The target is FliW, a flagellar assembly factor from Candidatus Paracaedibacteraceae. The site combines a largely hydrophobic surface of strands with neighbouring acidic loops.

Target sequence: MNCETLSIPMTNPHLSERRVIMPQGIIGFGDIQHYTLTPLVLGEGTGLFWELQSVEDMDTSFILMSLPRLKIGETTISDLDFAAAIKHLGINPGDVETYLIISIEMDARGEKTVTANIRAPFVFHSASNRGWQVVLSDPKYPMAQVI

Starting antibody Fv: VH: EVQLQQSGPELVKPGASVKMSCKASGYRFTAFDLHWVKQKPGQGLEWIGYIDTYDGETKYNEKFKGKATLTSDKSSSTAYMELSSLTSEDSAVYYCARGTLFAYWGQGTLVTVSA VL: DIVMTQSPATLSVTPGDRVSLSCRASQSIIFSNHWYRQKSHESPRLLIKYVSSLASGIPSRFSGSGSGSDFTLSINSVEPEDVGVYYCQNVLSNTSTFGSGTKLEIK

Here is the predicted structure of the unmutated complex.
Amino acid sequence: MNCETLSIPMTNPHLSERRVIMPQGIIGFGDIQHYTLTPLVLGEGTGLFWELQSVEDMDTSFILMSLPRLKIGETTISDLDFAAAIKHLGINPGDVETYLIISIEMDARGEKTVTANIRAPFVFHSASNRGWQVVLSDPKYPMAQVI
Amino acid sequence: EVQLQQSGPELVKPGASVKMSCKASGYRFTAFDLHWVKQKPGQGLEWIGYIDTYDGETKYNEKFKGKATLTSDKSSSTAYMELSSLTSEDSAVYYCARGTLFAYWGQGTLVTVSA
Amino acid sequence: DIVMTQSPATLSVTPGDRVSLSCRASQSIIFSNHWYRQKSHESPRLLIKYVSSLASGIPSRFSGSGSGSDFTLSINSVEPEDVGVYYCQNVLSNTSTFGSGTKLEIK
């Protein structure tokens, strides 16, 4: 087994695929509930992105960025807002991994930009292999934050 | 099982038009865009455009604007491409493929333009 | 428009060889580079998605790598069934551009 393939922070030294059951799916894809979550390798550097891939449909895939302290750039999801958003799940905020769905968009000048959906993060509870896309209620959290 | 079934081969005269179909099955038709790709004999793949199967919006490669027209019919789960003002340069196999990753392709429709 | 330049145009190899196929984009790509193989008289088949992610059902001898504008598809031990034309692709705002292809042949 090769420990040198990725520089993924605080993960095991082997690449591993994790199964994810999403009882409510991703918004717009509520009928798709079974996914895999794996690090995405780009270049020889650290794994910044993850792939959430449907087991049920090869075209259904989302690129994620890890959000280990609820911070991305200068934007922070407050601990209170996050706790409120996941309260109905019955899971402690400290027990989940948090990710943002990433998109590539074109601006008005035709230039590529990378955006993150801060409004609706993906949370993964590894102890149960369950994931949810949760919605933050405060409009200060944008759906398309340039990063 | 996802399938994209395309209409059969067409032999047509220069100056005419041809309309081909791509019937989708095994998934919710409006959940994915459909793309069209041209391949001349012995040559590479050339992207033509896509249709948003939910609202009918289209986007075309500039090279194919005025040549190709994409439509779809939700009730029959079928996408269509019409090619107009045919010339010998339009002789090719035309594929439909489901976005976003083009994991599923139709079998292709051969169009032969012959005087 | 992004131009995808593939090299070499044709690659003749012996079974068991390790090979690498190159694809260069005219502009930087973040993660929307994909690879397809087309066997004679067949539709293209997705091999690699998002630079390095192996598509379902593709043998592990295939791998993808790269970043920025330079991308590589590798086959670590070519088999006779790998004959075909390999296309790289860029996707931007749901529009697509294919490279010109690399034909892989067995000597």
């Amino acid at each position: 087994m090769n420990c040198e393939t990725l520089s993924i922070p605080m993960t095991n030294p082997h690449l591993s695929e994790r199964r994810v059951i999403m009882p409510q799916g991703i918004i717009g894809f509520g009928d798709i509930q079974h996914y895999t979550l794996t690090p995405l390798v780009l270049g020889e550097g650290t794994g910044l992105f993850w792939e959430l891939q449907s087991v049920e449909d090869m075209d259904t895939s989302f690129i994620l960025m890890s959000l280990p302290r609820l911070k991305i750039g200068e934007t922070t999801i407050s601990d209170l807002d996050f706790a409120a958003a996941i309260k109905h799940l019955g899971i402690n905020p400290g027990d989940v991994e948090t990710y943002l769905i990433i998109s590539i968009e074109m601006d008005a000048r035709g230039e590529k930009t990378v955006t993150a959906n801060i409004r609706a993060p993906f949370v993964f509870h590894s102890a149960s292999n369950r994931g949810w896309q949760v919605v933050l209620s405060d409009p200060k959290y944008p759906m398309a934050q340039v990063i | 099982e996802v399938q994209l079934q395309q209409s059969g081969p067409e032999l047509v005269k220069p100056g005419a038009s041809v309309k081909m179909s791509c019937k989708a099955s095994g998934y919710r038709f409006t959940a994915f865009d459909l793309h069209w790709v041209k391949q001349k004999p012995g040559q590479g793949l050339e992207w033509i455009g896509y249709i948003d199967t939910y609202d009918g919006e289209t986007k075309y490669n500039e090279k194919f604007k005025g040549k190709a027209t994409l439509t779809s019919d939700k009730s029959s789960s079928t996408a269509y491409m019409e090619l107009s003002s045919l010339t010998s340069e339009d002789s090719a196999v035309y594929y439909c493929a489901r976005g976003t990753l083009f994991a599923y392709w139709g079998q292709g429709t051969l169009v032969t333009v012959s005087a | 428009d992004i131009v995808m330049t593939q090299s070499p145009a044709t690659l003749s190899v012996t079974p068991g060889d390790r090979v690498s196929l190159s694809c260069r984009a005219s502009q930087s790509i973040i993660f929307s580079n994909h690879w397809y193989r087309q066997k004679s008289h067949e539709s293209p088949r997705l091999l690699i998605k998002y630079v390095s992610s192996l598509a379902s059902g593709i043998p592990s001898r295939f791998s993808g790598s790269g970043s920025g504008s330079d991308f590589t598809l590798s086959i670590n031990s070519v088999e006779p069934e790998d004959v075909g034309v390999y296309y790289c692709q860029n996707v931007l705002s749901n529009t697509s551009t294919f490279g010109s292809g690399t034909k892989l042949e067995i000597k």

Binder residues carry the prefix H: (heavy chain) or L: (light chain), and target residues have none. Numbering runs sequentially along each chain. Initially, the light chain covers L40, L42, I63 and I104, while the heavy chain gathers around D57, M58 and D59. All structures and binding outcomes here are computational estimates, and none has been measured. Each mutant is built from the best design so far, the incumbent, and compared with it.

## Mutant 1

L:I30 rests against I104 and V114, and L:S53 hydrogen-bonds to E51. Would you expect L:I30L with L:S53L to destabilise the complex?

Prediction: No, the complex is likely stabilised, and this mutant becomes the incumbent. L:L30 keeps only I104, while L:L53 trades the hydrogen bond for packing against L40 and E51. L:F31 also reaches L40. Better burial of that leucine may help, though neither mutation is tested alone.

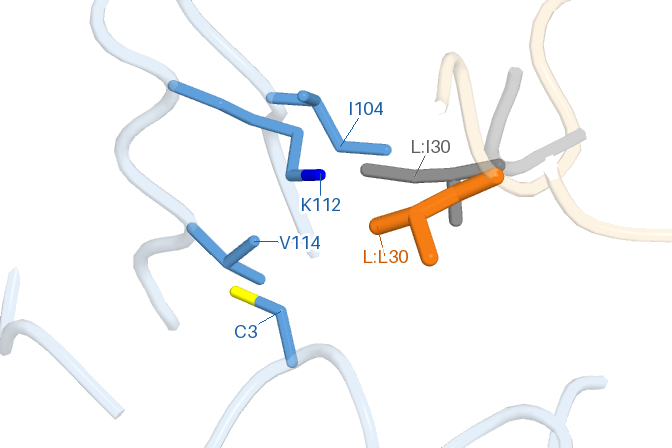
L:I30L near I104 and V114, with the old side chain gray, the new one orange and target residues blue. These views use one predicted model apiece and draw its polar contacts as dashes; the text counts only contacts that most of the models share.

## Mutant 2

L:S32, in CDR-L1, only grazes I104. Is L:S32T likely to make the binder stickier?

Prediction: No, likely unchanged, so the incumbent stays. Threonine also just skims I104, suggesting that its extra methyl buries little, although L:L30 gains contact with F49.

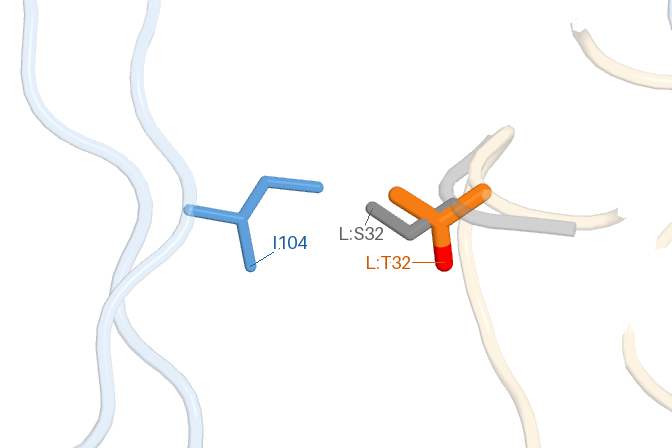
L:S32T beside I104.

## Mutant 3

L:F31 nestles among L40, L42, F49, I63, I102 and I104. L:S52 touches V41 and hydrogen-bonds to its backbone. If the incumbent acquires L:F31M and L:S52K, which way does binding move?

Prediction: Sharply downward, most likely. Lysine preserves the V41 contacts, but methionine retains only L42 and F49, and the backbone bond between L:G66 and G43 disappears. Losing the ring that fills this hydrophobic patch is the likelier cause.

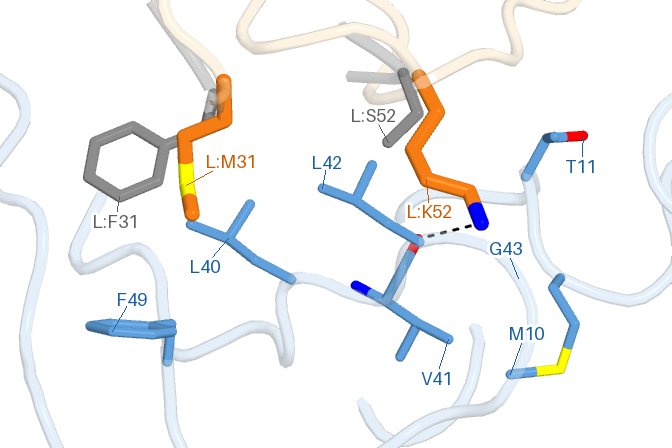
L:F31M and L:S52K near L40, V41, L42 and F49.

## Mutant 4

H:G99, in CDR-H3, lightly brushes D59, and L:L30 leans on I104. True or false: H:G99K with L:L30I weakens binding.

Prediction: True, modelled binding becomes much weaker. H:K99 contacts D59 and bonds to its backbone, but H:F32 and H:R98 stop packing there, and H:R28 loses a salt bridge to D31. L:I30 meets F49 instead of I104. Lysine may crowd the acidic loop, although its effect is not isolated.

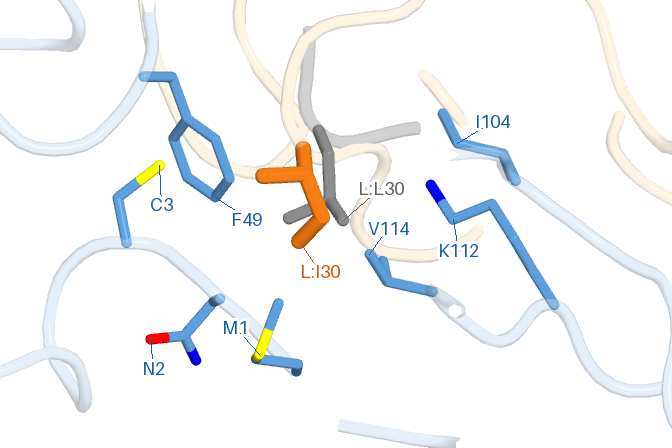
L:L30I near F49, I104 and V114.

## Mutant 5

H:R28 bonds to the G28 backbone and forms a salt bridge with D31, while L:F31 fills the hydrophobic patch. Is H:R28T with L:F31L positive, negative or null for affinity?

Prediction: Strongly negative, most likely. Threonine finds no stable partner, and leucine holds only L42. Both losses could matter, but again a non-aromatic side chain covers less of the patch.

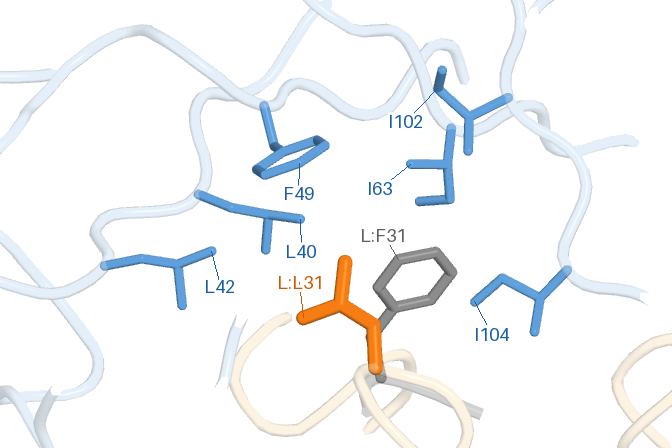
L:F31L among L40, L42, F49, I63, I102 and I104.

## Mutant 6

H:A31, in CDR-H1, makes no lasting contact with FliW. Would you expect H:A31R to destabilise the complex?

Prediction: No, the complex is likely stabilised, and the mutation joins the incumbent. Arginine bonds to the G28 backbone, lies against F29 and takes over the D31 salt bridge from H:R28. Its length and positive charge appear to suit an acidic loop beyond alanine's reach.

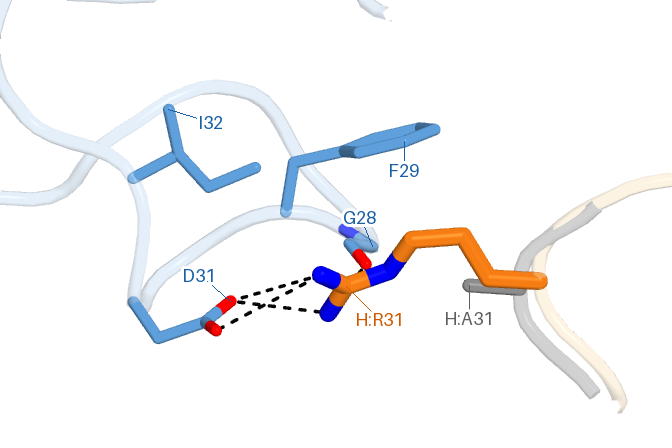
H:A31R beside G28, F29 and D31.

## Mutant 7

L:S52, in CDR-L2, hydrogen-bonds to the V41 backbone. Is L:S52T likely to make the binder stickier?

Prediction: No, likely about the same, and serine stays. Threonine merely brushes L40 and V41, and the L:G66 bond to G43 and L:S67 contact with L42 vanish. The contacts do not explain why these losses cost so little.

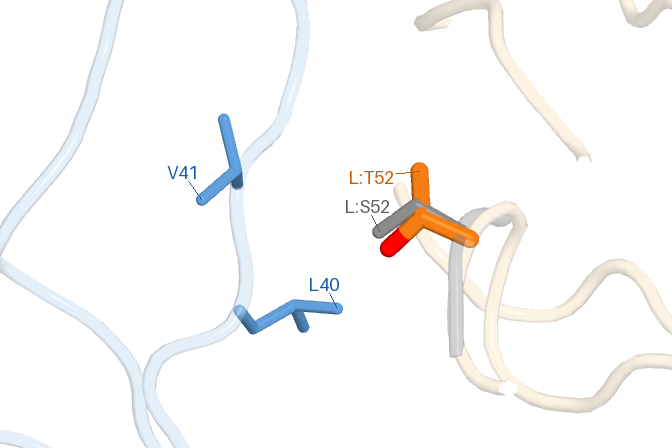
L:S52T beside L40 and V41.

## Mutant 8

L:Q27 scarcely reaches G110 and K112. Framework residue L:K49 forms a salt bridge with E51 and a hydrogen bond with Q53. If the incumbent acquires L:Q27V and L:K49N, where does binding go?

Prediction: Far downward, most likely. The binder cannot be placed reliably, so its new contacts are unknown. Short, neutral asparagine cannot replace the salt bridge, a plausible cause, though valine may contribute.

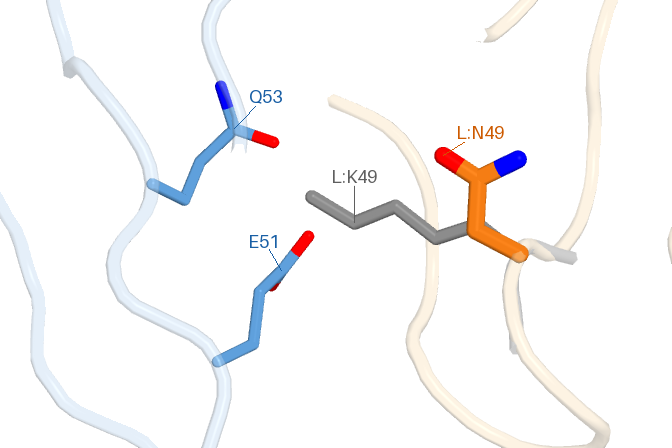
L:K49N laid onto the incumbent's pose, near E51 and Q53.

## Mutant 9

H:F102 bonds to D59 through its backbone, and L:L92 touches I104, M106 and K112. True or false: H:F102W with L:L92I weakens binding.

Prediction: False, binding is expected to strengthen, and both mutations carry forward. Tryptophan keeps the backbone bond, while isoleucine contacts I104, E105 and M106. Its branched shape may fit this strand better, but either mutation could supply the gain.

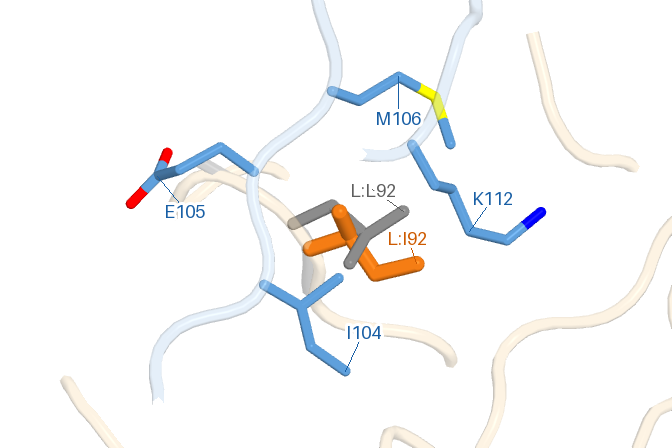
L:L92I near I104, E105, M106 and K112.

## Mutant 10

In the new incumbent, L:S52 both touches V41 and bonds to its backbone. Would you now rate L:S52T as positive, negative or null for affinity?

Prediction: Null, most likely, so it is not kept. Threonine again loses the bond, while L:S93 gains a backbone bond to I104. The V41 hydrogen bond appears dispensable.

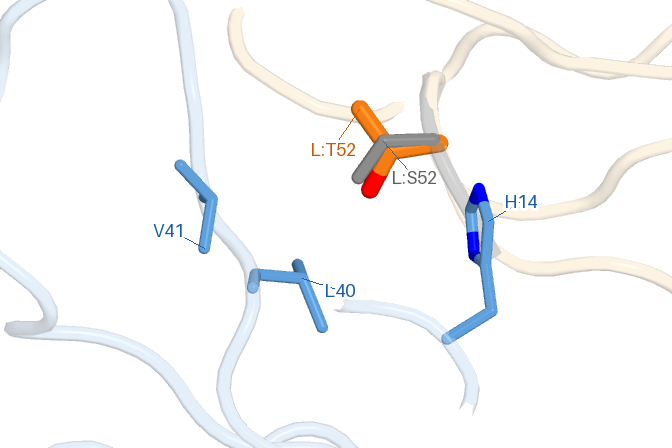
L:S52T near L40 and V41.

## Mutant 11

L:I29 grazes I104, and L:S93 hydrogen-bonds to E105 and the M106 backbone. Would you expect L:I29W with L:S93R to destabilise the complex?

Prediction: Yes, the complex is likely destabilised. Tryptophan reaches K112, and arginine forms a salt bridge with E105 but gives up the M106 bond. L:L30 leaves I104, and L:V51 leaves L42. The bulkier pair may disturb the fit more than the new contacts repay.

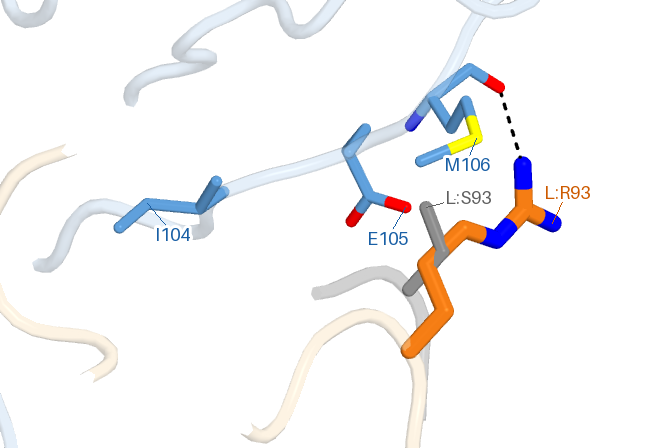
L:S93R beside I104, E105 and M106.

## Mutant 12

H:L101 touches D59 and S61, with a backbone bond to D59, and L:K49 engages E51 and Q53. Is H:L101F with L:K49R likely to make the binder stickier?

Prediction: No, likely far less sticky. Arginine keeps lysine's partners, and phenylalanine keeps the backbone bond and S61 but no longer packs against D59. Elsewhere, H:F32 loses F29 and L:V51 loses L42, suggesting that added bulk unsettles both chains.

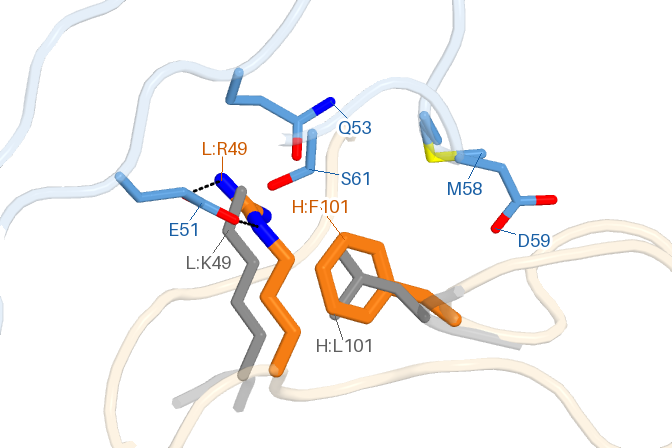
H:L101F and L:K49R near E51, Q53, D59 and S61.

## Mutant 13

H:A103 sits against M58 and bonds to D59 through its backbone, while L:K49 holds E51 and Q53. Suppose the incumbent acquires H:A103Y and L:K49N: which way does binding move?

Prediction: Steeply downward, most likely. No trustworthy pose emerges. The resemblance to mutant 8 casts suspicion on L:K49N, although tyrosine may also be too large beside M58.

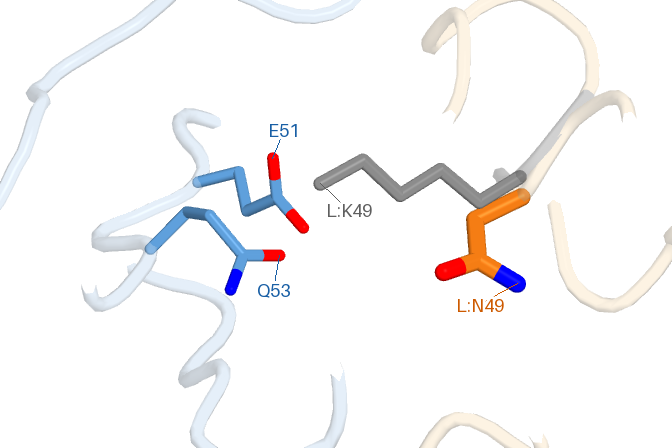
L:K49N overlaid on the incumbent's pose, beside E51 and Q53.

## Mutant 14

L:Y50, in CDR-L2, lies across L40, E51 and I63. True or false: L:Y50Q weakens binding.

Prediction: True, computed binding is much weaker. Glutamine retains only I63, and L:S52 stops packing against V41. A flexible polar side chain apparently cannot replace the broad aromatic face.

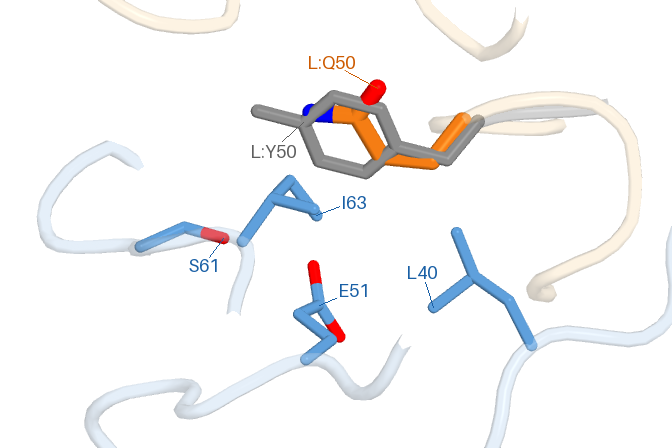
L:Y50Q near L40, E51 and I63.

## Mutant 15

H:L101 contacts D59 and S61, and L:L30 rests on I104. How would you rate H:L101F with L:L30S for affinity: positive, negative or null?

Prediction: Strongly negative, most likely. Phenylalanine preserves the local contacts, but serine meets M106 instead of I104, and the binder shifts. H:F32 and L:V51 lose the same contacts as in mutant 12, hinting that H:L101F is disruptive, though the lost hydrophobic contact at L:30 may also matter.

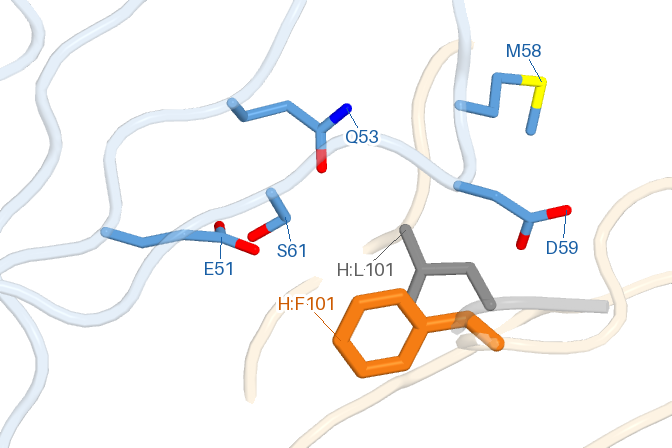
H:L101F near M58, D59 and S61.

## What the predictions favor

The best design is mutant 9, which carries H:A31R, H:F102W, L:I30L, L:S53L and L:L92I. It has a confidently modelled interface and is predicted to bind far better than the start.

Final sequence: VH: EVQLQQSGPELVKPGASVKMSCKASGYRFTRFDLHWVKQKPGQGLEWIGYIDTYDGETKYNEKFKGKATLTSDKSSSTAYMELSSLTSEDSAVYYCARGTLWAYWGQGTLVTVSA VL: DIVMTQSPATLSVTPGDRVSLSCRASQSILFSNHWYRQKSHESPRLLIKYVSLLASGIPSRFSGSGSGSDFTLSINSVEPEDVGVYYCQNVISNTSTFGSGTKLEIK

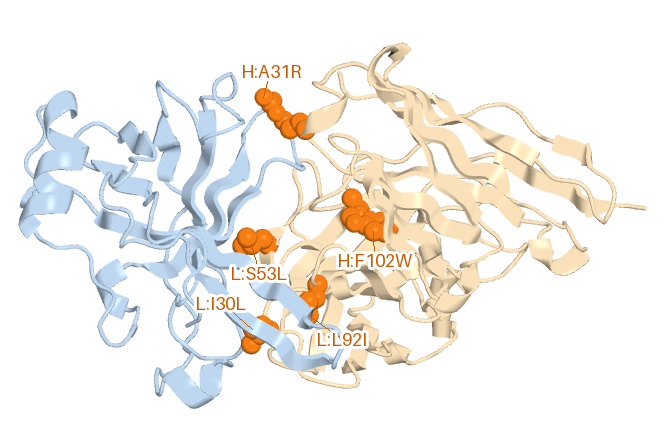
The final complex, with FliW pale blue, the binder pale orange and side chains that differ from the start as orange spheres.

On FliW's hydrophobic surface, the predictions favor aromatic rings at L:31 and L:50, flanked by aliphatic side chains at L:30, L:53 and L:92. Those flanking choices, like H:W102, are supported only as parts of pairs. Facing the acidic residues, they favor well-placed positive charges: H:R31 at D31, L:K49 at E51, and the unmutated H:R98 at D57 and D59. The backbone of H:101 to H:103 also holds D59.

Threonine at L:32 or L:52 offers no predicted gain. The changes to avoid are removing the ring at L:50 and, judging from paired mutations, replacing L:F31 or L:K49, or adding bulk at H:99, H:101, H:103, or L:29 and L:93 together.